A largely hydrophobic stretch of strand and a mostly polar, acidic loop make up this site on a phage head-tail adapter protein. The chemical problem is to cover greasy side chains while giving partners to any polar groups that lose their water.

Target sequence: MMAFNLLKPTSNGENELGQEIFEYKQVAVFLGYMDMLDGSESTDKLANIADSTHVILTKDRTVNAEIEDKIEVNGKTYEVTYVDDPVNIGHHLEIYVKGAH

Starting nanobody (VHH): EVQLVESGGGVVQPGGSLRLSCAASGFTFSDYFMEWVRQAPGKGPEWVSSIHPGGDVTLYADSVKGRFTISRDNSKNTLYLQMNSLRPEDTALYYCARGLPGVVFIDGSGAEYSSQGTLVTVSS

Predicted complex (target, then binder):
């Protein structure tokens, strides 16, 4: 079980050209597990999953992770690519992420 | 019924220390994240710290990291906040809150707060 930092883009004012500045800020911490994807998943209708390198499993369905949020764990930052809540099991979120730096 | 009762607040000089306590009853204390939130005069609530149900993962707002320590004693149903190196900007009403089982939101969302709080005043 690992602790994951959920980061969301937040408006941070404007630059001198009037362009809105966004910064990622931590909004939550949640508990779960991270598995590496082996690339065997179908991509026909799930292209976001095909771009993903890892999946994060969490029991807390109130985690509000969205596409393009970031998740930080073990000093590494990942971008959320897809969020799935399997209806038949109903007690885990699957948060697909792609590797980052 | 959930009951959370804070104590340990008071008036202290800058650089001083206080230890806050929160006695919990009416729920299975060891199943929940527990949290401290503070509200300075004229400001909105500010999340301060949270602690995992087992006590082994702790989280702090940047403004208090390195100065405050959250802890819990599940055998006594009690939550603690050790506050060191206090500054005037730490002056606030401090609330204990029952968090969620597996997630904490930095803005305090989803937490169930006490109604009383304990006042900490840091003044020279």

Every structure and binding effect here is computed, not measured. Numbering is sequential along each chain and follows no antibody scheme. Each mutant is made from, and compared with, the best design so far, called the template. The starting nanobody has no reliable modelled pose, so its contacts are unknown.

## Mutant 1

Q: What does L59S/I106L do, with edits just past the binder's CDR2 loop and within CDR3?

A: Computed binding goes down. Ser59 gives up a hydrophobic side chain, while Leu106 only shifts a branch point. Neither design has a dependable pose, so contacts cannot explain the loss.

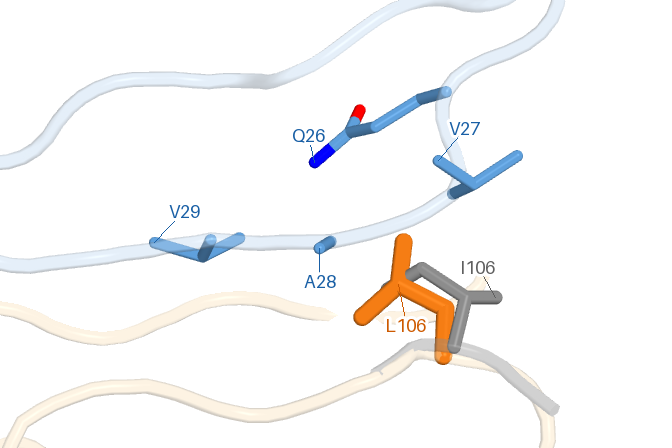
I106L beside target Gln26 to Val29, with the old side chain gray, the new one orange and target residues blue. Throughout, dashed lines are the polar contacts of just the one model drawn; the description keeps to bonds found in a majority of the models.

## Mutant 2

Q: How does V103Y/I106V, both in CDR3, compare?

A: It scores below the template. Position 103 gains a large phenol ring and position 106 loses a carbon, but with the pose unsettled, neither change can be tied to a contact.

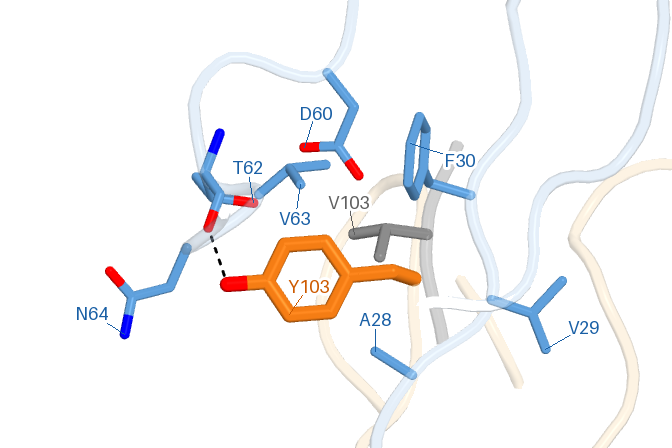
V103Y among target residues including Phe30, Asp60 and Val63.

## Mutant 3

Q: What happens with F33Y/F105I, which replaces phenylalanines in CDR1 and CDR3?

A: The result is a predicted loss. One ring acquires a hydroxyl and the other gives way to an aliphatic group. Either could be responsible, and the binder's placement remains uncertain.

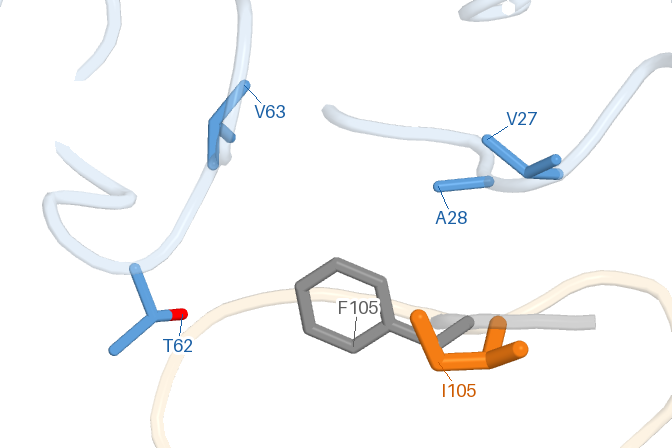
F105I near target Val27, Ala28, Thr62 and Val63.

## Mutant 4

Q: I106W/E112V adds an indole to CDR3 and removes a negative charge. How does it fare?

A: It comes out behind in the prediction. The extra hydrophobic surface brings no well-defined pose, so there are no contacts to interpret.

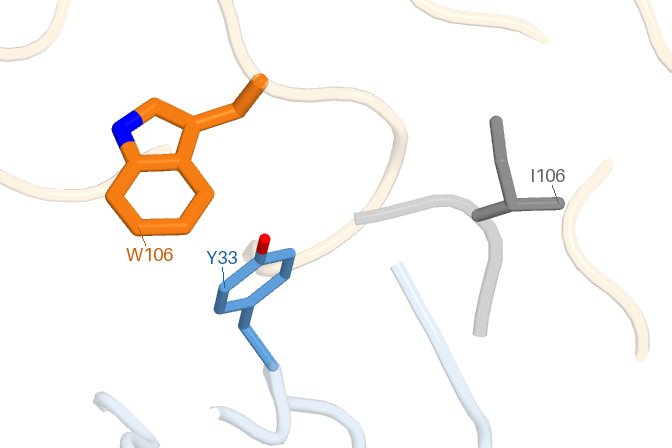
I106W near target Tyr33, with the old binder laid onto the new pose.

## Mutant 5

Q: What follows from placing rings in CDR3 with G102Y/I106H?

A: Predicted binding is weaker. Tyr102 restricts a backbone that glycine leaves flexible, and His106 is more polar than isoleucine. The model is too uncertain to show which matters.

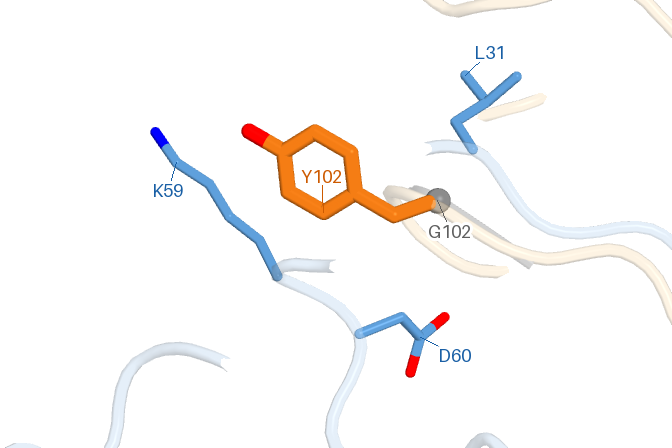
G102Y beside target Leu31, Lys59 and Asp60.

## Mutant 6

Q: Where does L59I/V103R rank?

A: It scores below the template. Binder position 59 stays hydrophobic, while 103 becomes long and positively charged. Arginine is the bigger chemical change, but its effect is not isolated and no trustworthy pose emerges.

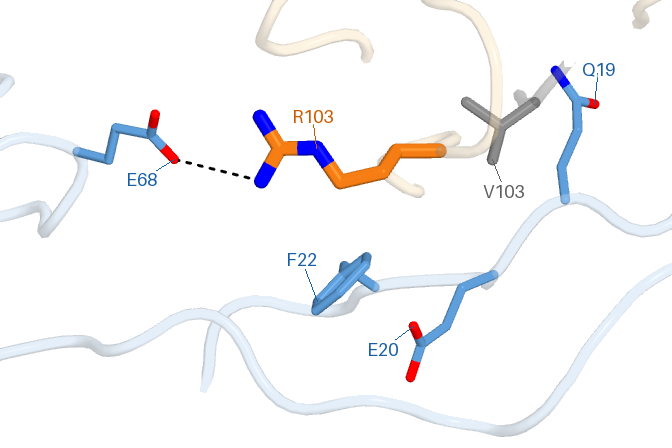
V103R near target Gln19, Glu20, Phe22 and Glu68, with the old binder laid onto the new pose.

## Mutant 7

Q: What does L59N do alone?

A: Computed binding falls. A polar amide replaces a hydrocarbon of similar size, which suggests that binder position 59 prefers a nonpolar side chain. That fits mutant 1, though no reliable contacts confirm it here.

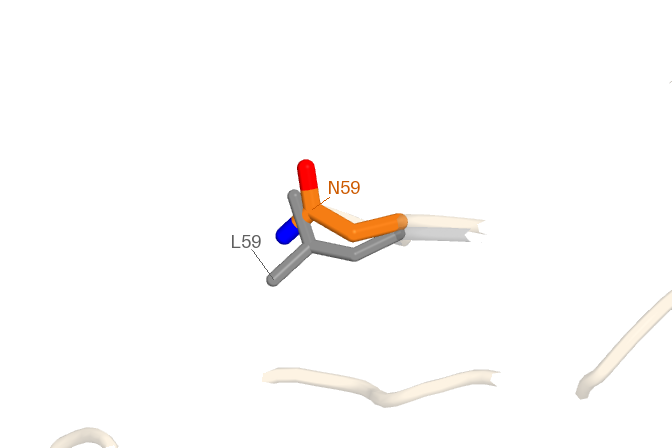
L59N with the old binder laid onto the new pose and no target residue close enough to draw.

## Mutant 8

Q: How does G102Q, in CDR3, affect the prediction?

A: Computed binding is about the same. Glutamine adds a flexible polar side chain at no evident cost, although tolerance in a poorly placed binder says little about a defined interface. The starting design remains the template.

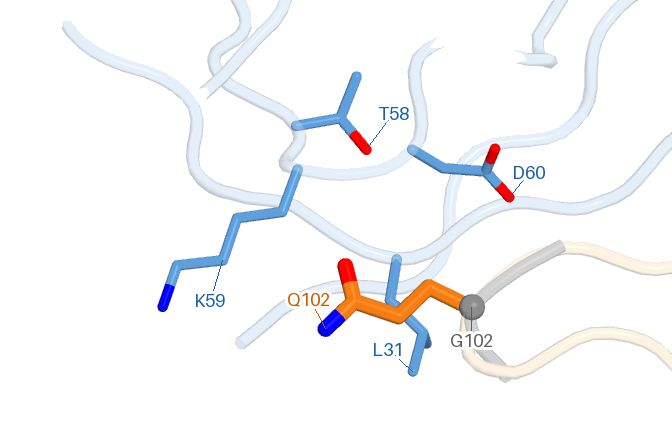
G102Q beside target Leu31, Thr58, Lys59 and Asp60.

## Mutant 9

Q: What comes of V103M/F105S?

A: This pair gives a predicted loss. Methionine is longer and more flexible than valine, and serine removes an aromatic ring from CDR3. Without a settled pose, the cause stays open.

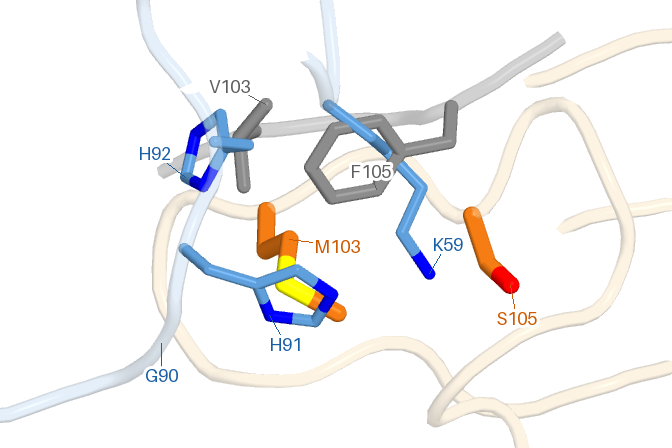
V103M/F105S near target Lys59, Gly90, His91 and His92, with the old binder laid onto the new pose.

## Mutant 10

Q: What comes of F105Y/I106L, at neighbouring CDR3 positions?

A: Computed binding goes up, and this mutant becomes the template. A defined pose now appears. Binder Tyr105 rests against target Ala28 and hydrogen-bonds to the backbone of Thr62 and Asn64. Binder Leu106 lies against target Gln26 and Val27, and its backbone pairs with that of Val27.

Tyrosine plausibly suits this spot because it offers a ring to the strand and a hydroxyl to the loop. I106L also appears in the losing mutant 1, but alongside L59S, so neither edit earns sole credit.

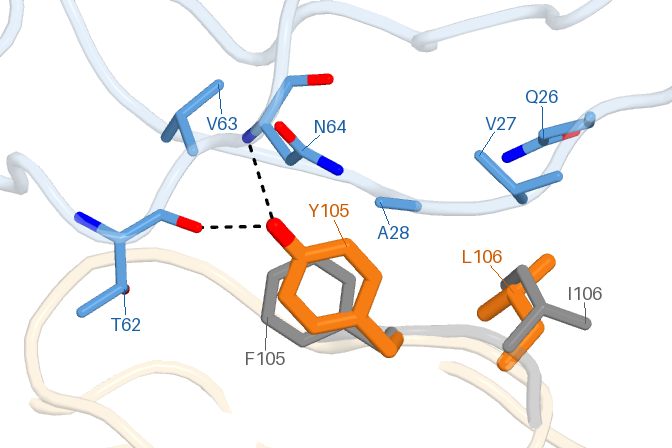
F105Y/I106L with target Gln26 to Ala28 and Thr62 to Asn64.

## Mutant 11

Q: L100T/G102S brings hydroxyl groups into CDR3. How does it compare?

A: It comes out behind in the prediction. Binder Leu100 only grazes target Asp60 and Thr62, whereas Thr100 hydrogen-bonds to Asp60. Ser102 keeps the backbone pairing with target Leu31, but the backbones of binder residues 102 and 103 lose their bonds to Asp60. The new bond apparently fails to repay the disruption around this carboxylate.

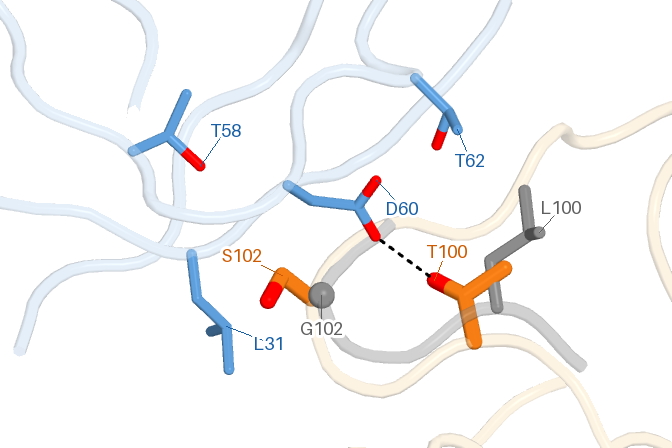
L100T/G102S with target Leu31, Thr58, Asp60 and Thr62.

## Mutant 12

Q: What does P53H/L59K do, in and beside CDR2?

A: Predicted binding is far weaker. In the template, binder Pro53 brushes target Leu31 and binder Leu59 sits against target Val29, while the mutant has no dependable pose. A charge beside valine is probably unfavorable, in line with the other polar replacements at 59, but losing proline could also reshape CDR2.

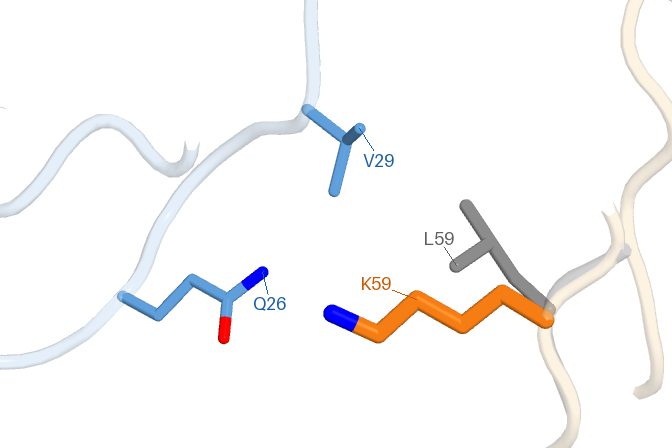
L59K near target Gln26 and Val29, with the mutant laid onto the template's pose.

## Mutant 13

Q: How does the CDR2 edit H52M fare?

A: It brings a predicted gain and is carried forward. Binder His52 and its replacement Met52 both lie against target Leu31. Since the partner is unchanged, a likely explanation is that a flexible, nonpolar side chain fits leucine better than a polar imidazole does.

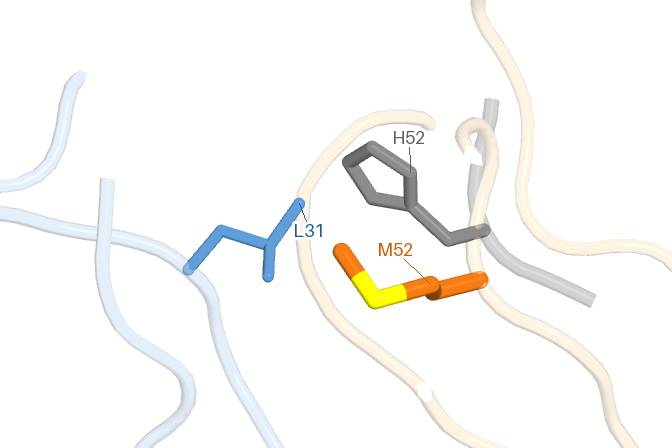
H52M beside target Leu31.

## Mutant 14

Q: V103G/L106W shrinks one CDR3 residue and enlarges another. What results?

A: Computed binding drops steeply. In the template, binder Val103 nestles against target Phe30, Asp60 and Val63, and Leu106 meets target Gln26 and Val27. The mutant can no longer be placed reliably. Glycine may leave a gap and tryptophan may crowd the strand, but the effects cannot be separated.

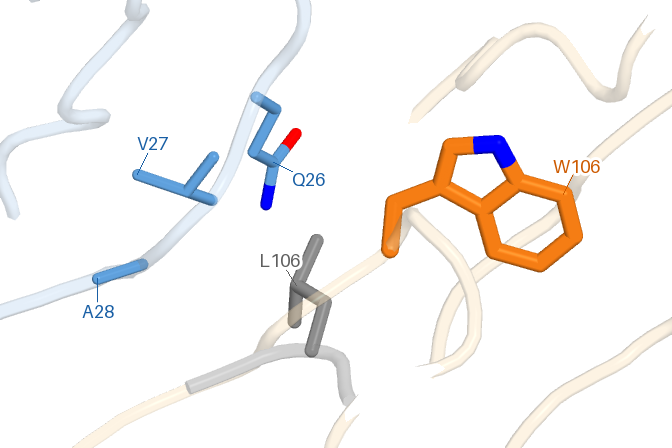
L106W with target Gln26, Val27 and Ala28.

## Mutant 15

Q: What is the effect of Y105S alone?

A: It causes a large predicted loss. Binder Tyr105 contacts target Ala28 and Asn64 and bonds to the backbone of Thr62 and Asn64; with serine, the pose becomes uncertain. Serine also has a hydroxyl, so tyrosine's value probably depends on its ring, which supplies packing surface and the reach to the loop.

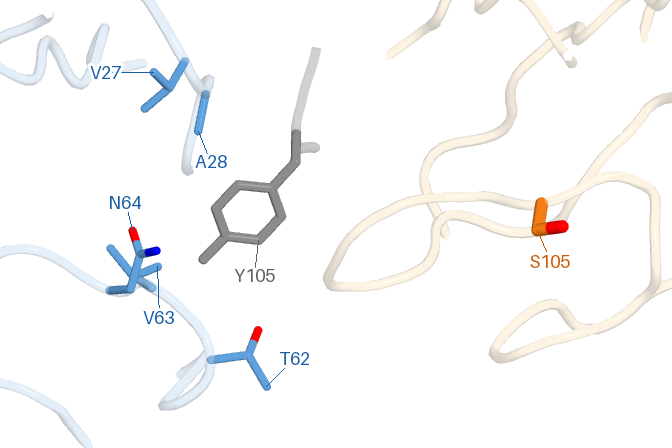
Y105S near target Val27, Ala28 and Thr62 to Asn64, with the mutant laid onto the template's pose.

## Mutant 16

Q: Where does G102F/L106P rank?

A: It scores far below the template. The backbone of binder Gly102 bonds to target Leu31 and Asp60, and that of Leu106 to target Val27, but the mutant has no clear pose. Proline lacks an amide hydrogen and fits strands poorly, while phenylalanine may be too bulky at 102. Either could upset the backbone pairing.

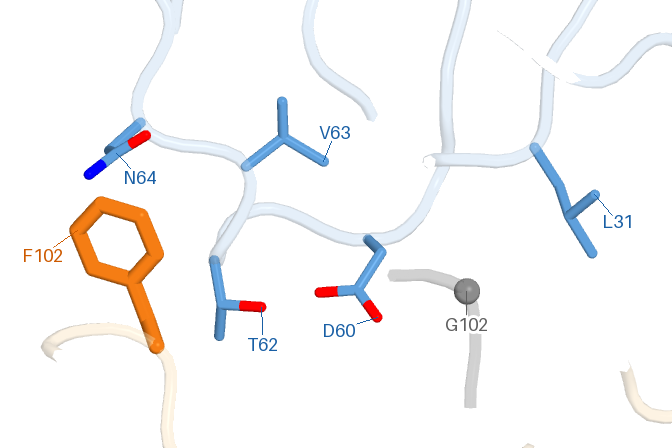
G102F near target Leu31, Asp60 and Thr62 to Asn64, with the mutant laid onto the template's pose.

## Mutant 17

Q: M52D/P101R puts charges into CDR2 and CDR3. How does it compare?

A: It comes out ahead in the prediction, and both edits are kept. Binder Asp52 retains only a slight touch on target Leu31, against which Met52 packs. Binder Pro101 merely skims target Leu31 and Asp60, whereas Arg101 hydrogen-bonds to Asp60 through its backbone.

Replacing proline frees an amide hydrogen, which may outweigh the packing lost at 52. Arginine's charge could also suit the acidic loop, though no salt bridge is seen and neither edit is tested alone.

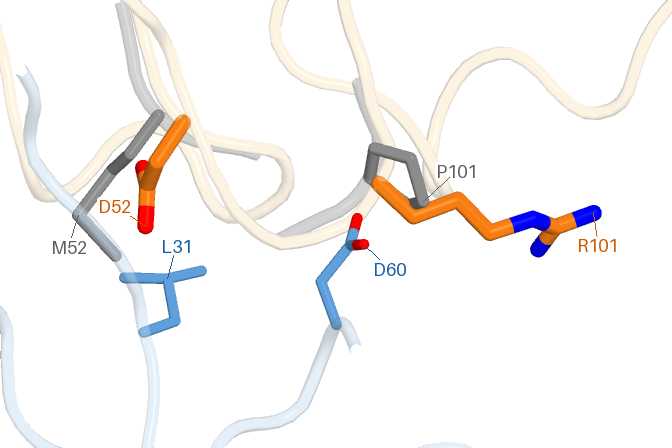
M52D/P101R with target Leu31 and Asp60.

## What this target wants

The best design overall is mutant 17, which carries H52D/P101R/F105Y/I106L. Its predicted binding is far stronger than that of the start, and its interface is modelled with moderate confidence.

Final sequence: EVQLVESGGGVVQPGGSLRLSCAASGFTFSDYFMEWVRQAPGKGPEWVSSIDPGGDVTLYADSVKGRFTISRDNSKNTLYLQMNSLRPEDTALYYCARGLRGVVYLDGSGAEYSSQGTLVTVSS

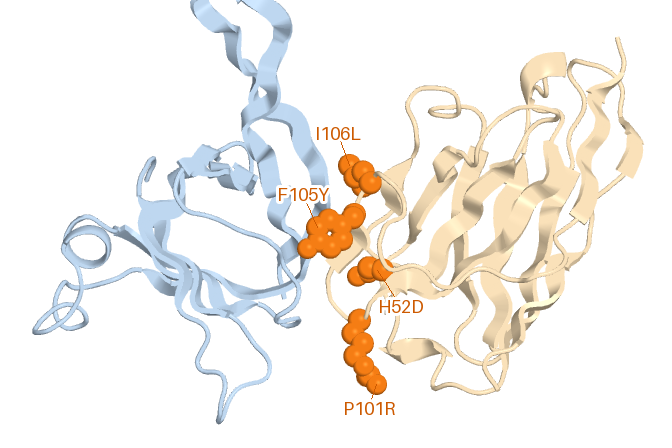
The whole final complex, with the target pale blue, the binder pale orange and the side chains of H52D/P101R/F105Y/I106L as orange spheres.

The predictions favor a CDR3 that runs along the target strand, with binder Gly102, Val104 and Leu106 pairing backbone to backbone with target Leu31, Val29 and Val27. The backbones of binder Arg101 and Gly102 also serve target Asp60, which argues for a free amide hydrogen at 101. Glycine is the best-supported choice at 102, although glutamine is neutral in the starting design.

Among side chains, the clearest preference is tyrosine at 105, bridging strand and loop. Modest aliphatic residues at 103, 104 and 106 supply the surrounding packing. Outside CDR3, binder Phe33, Val57 and Leu59 cover target Leu31, Ala3 and Val29, respectively, with nonpolar surface. Position 52 seems more permissive, since both methionine and aspartate appear in predicted gains.

Single edits argue against a small polar residue at binder position 105 or a polar one at 59. With less certainty, because the edits come in pairs, the predictions also disfavor aromatic rings at 102, replacing Val103, and tryptophan or proline at 106.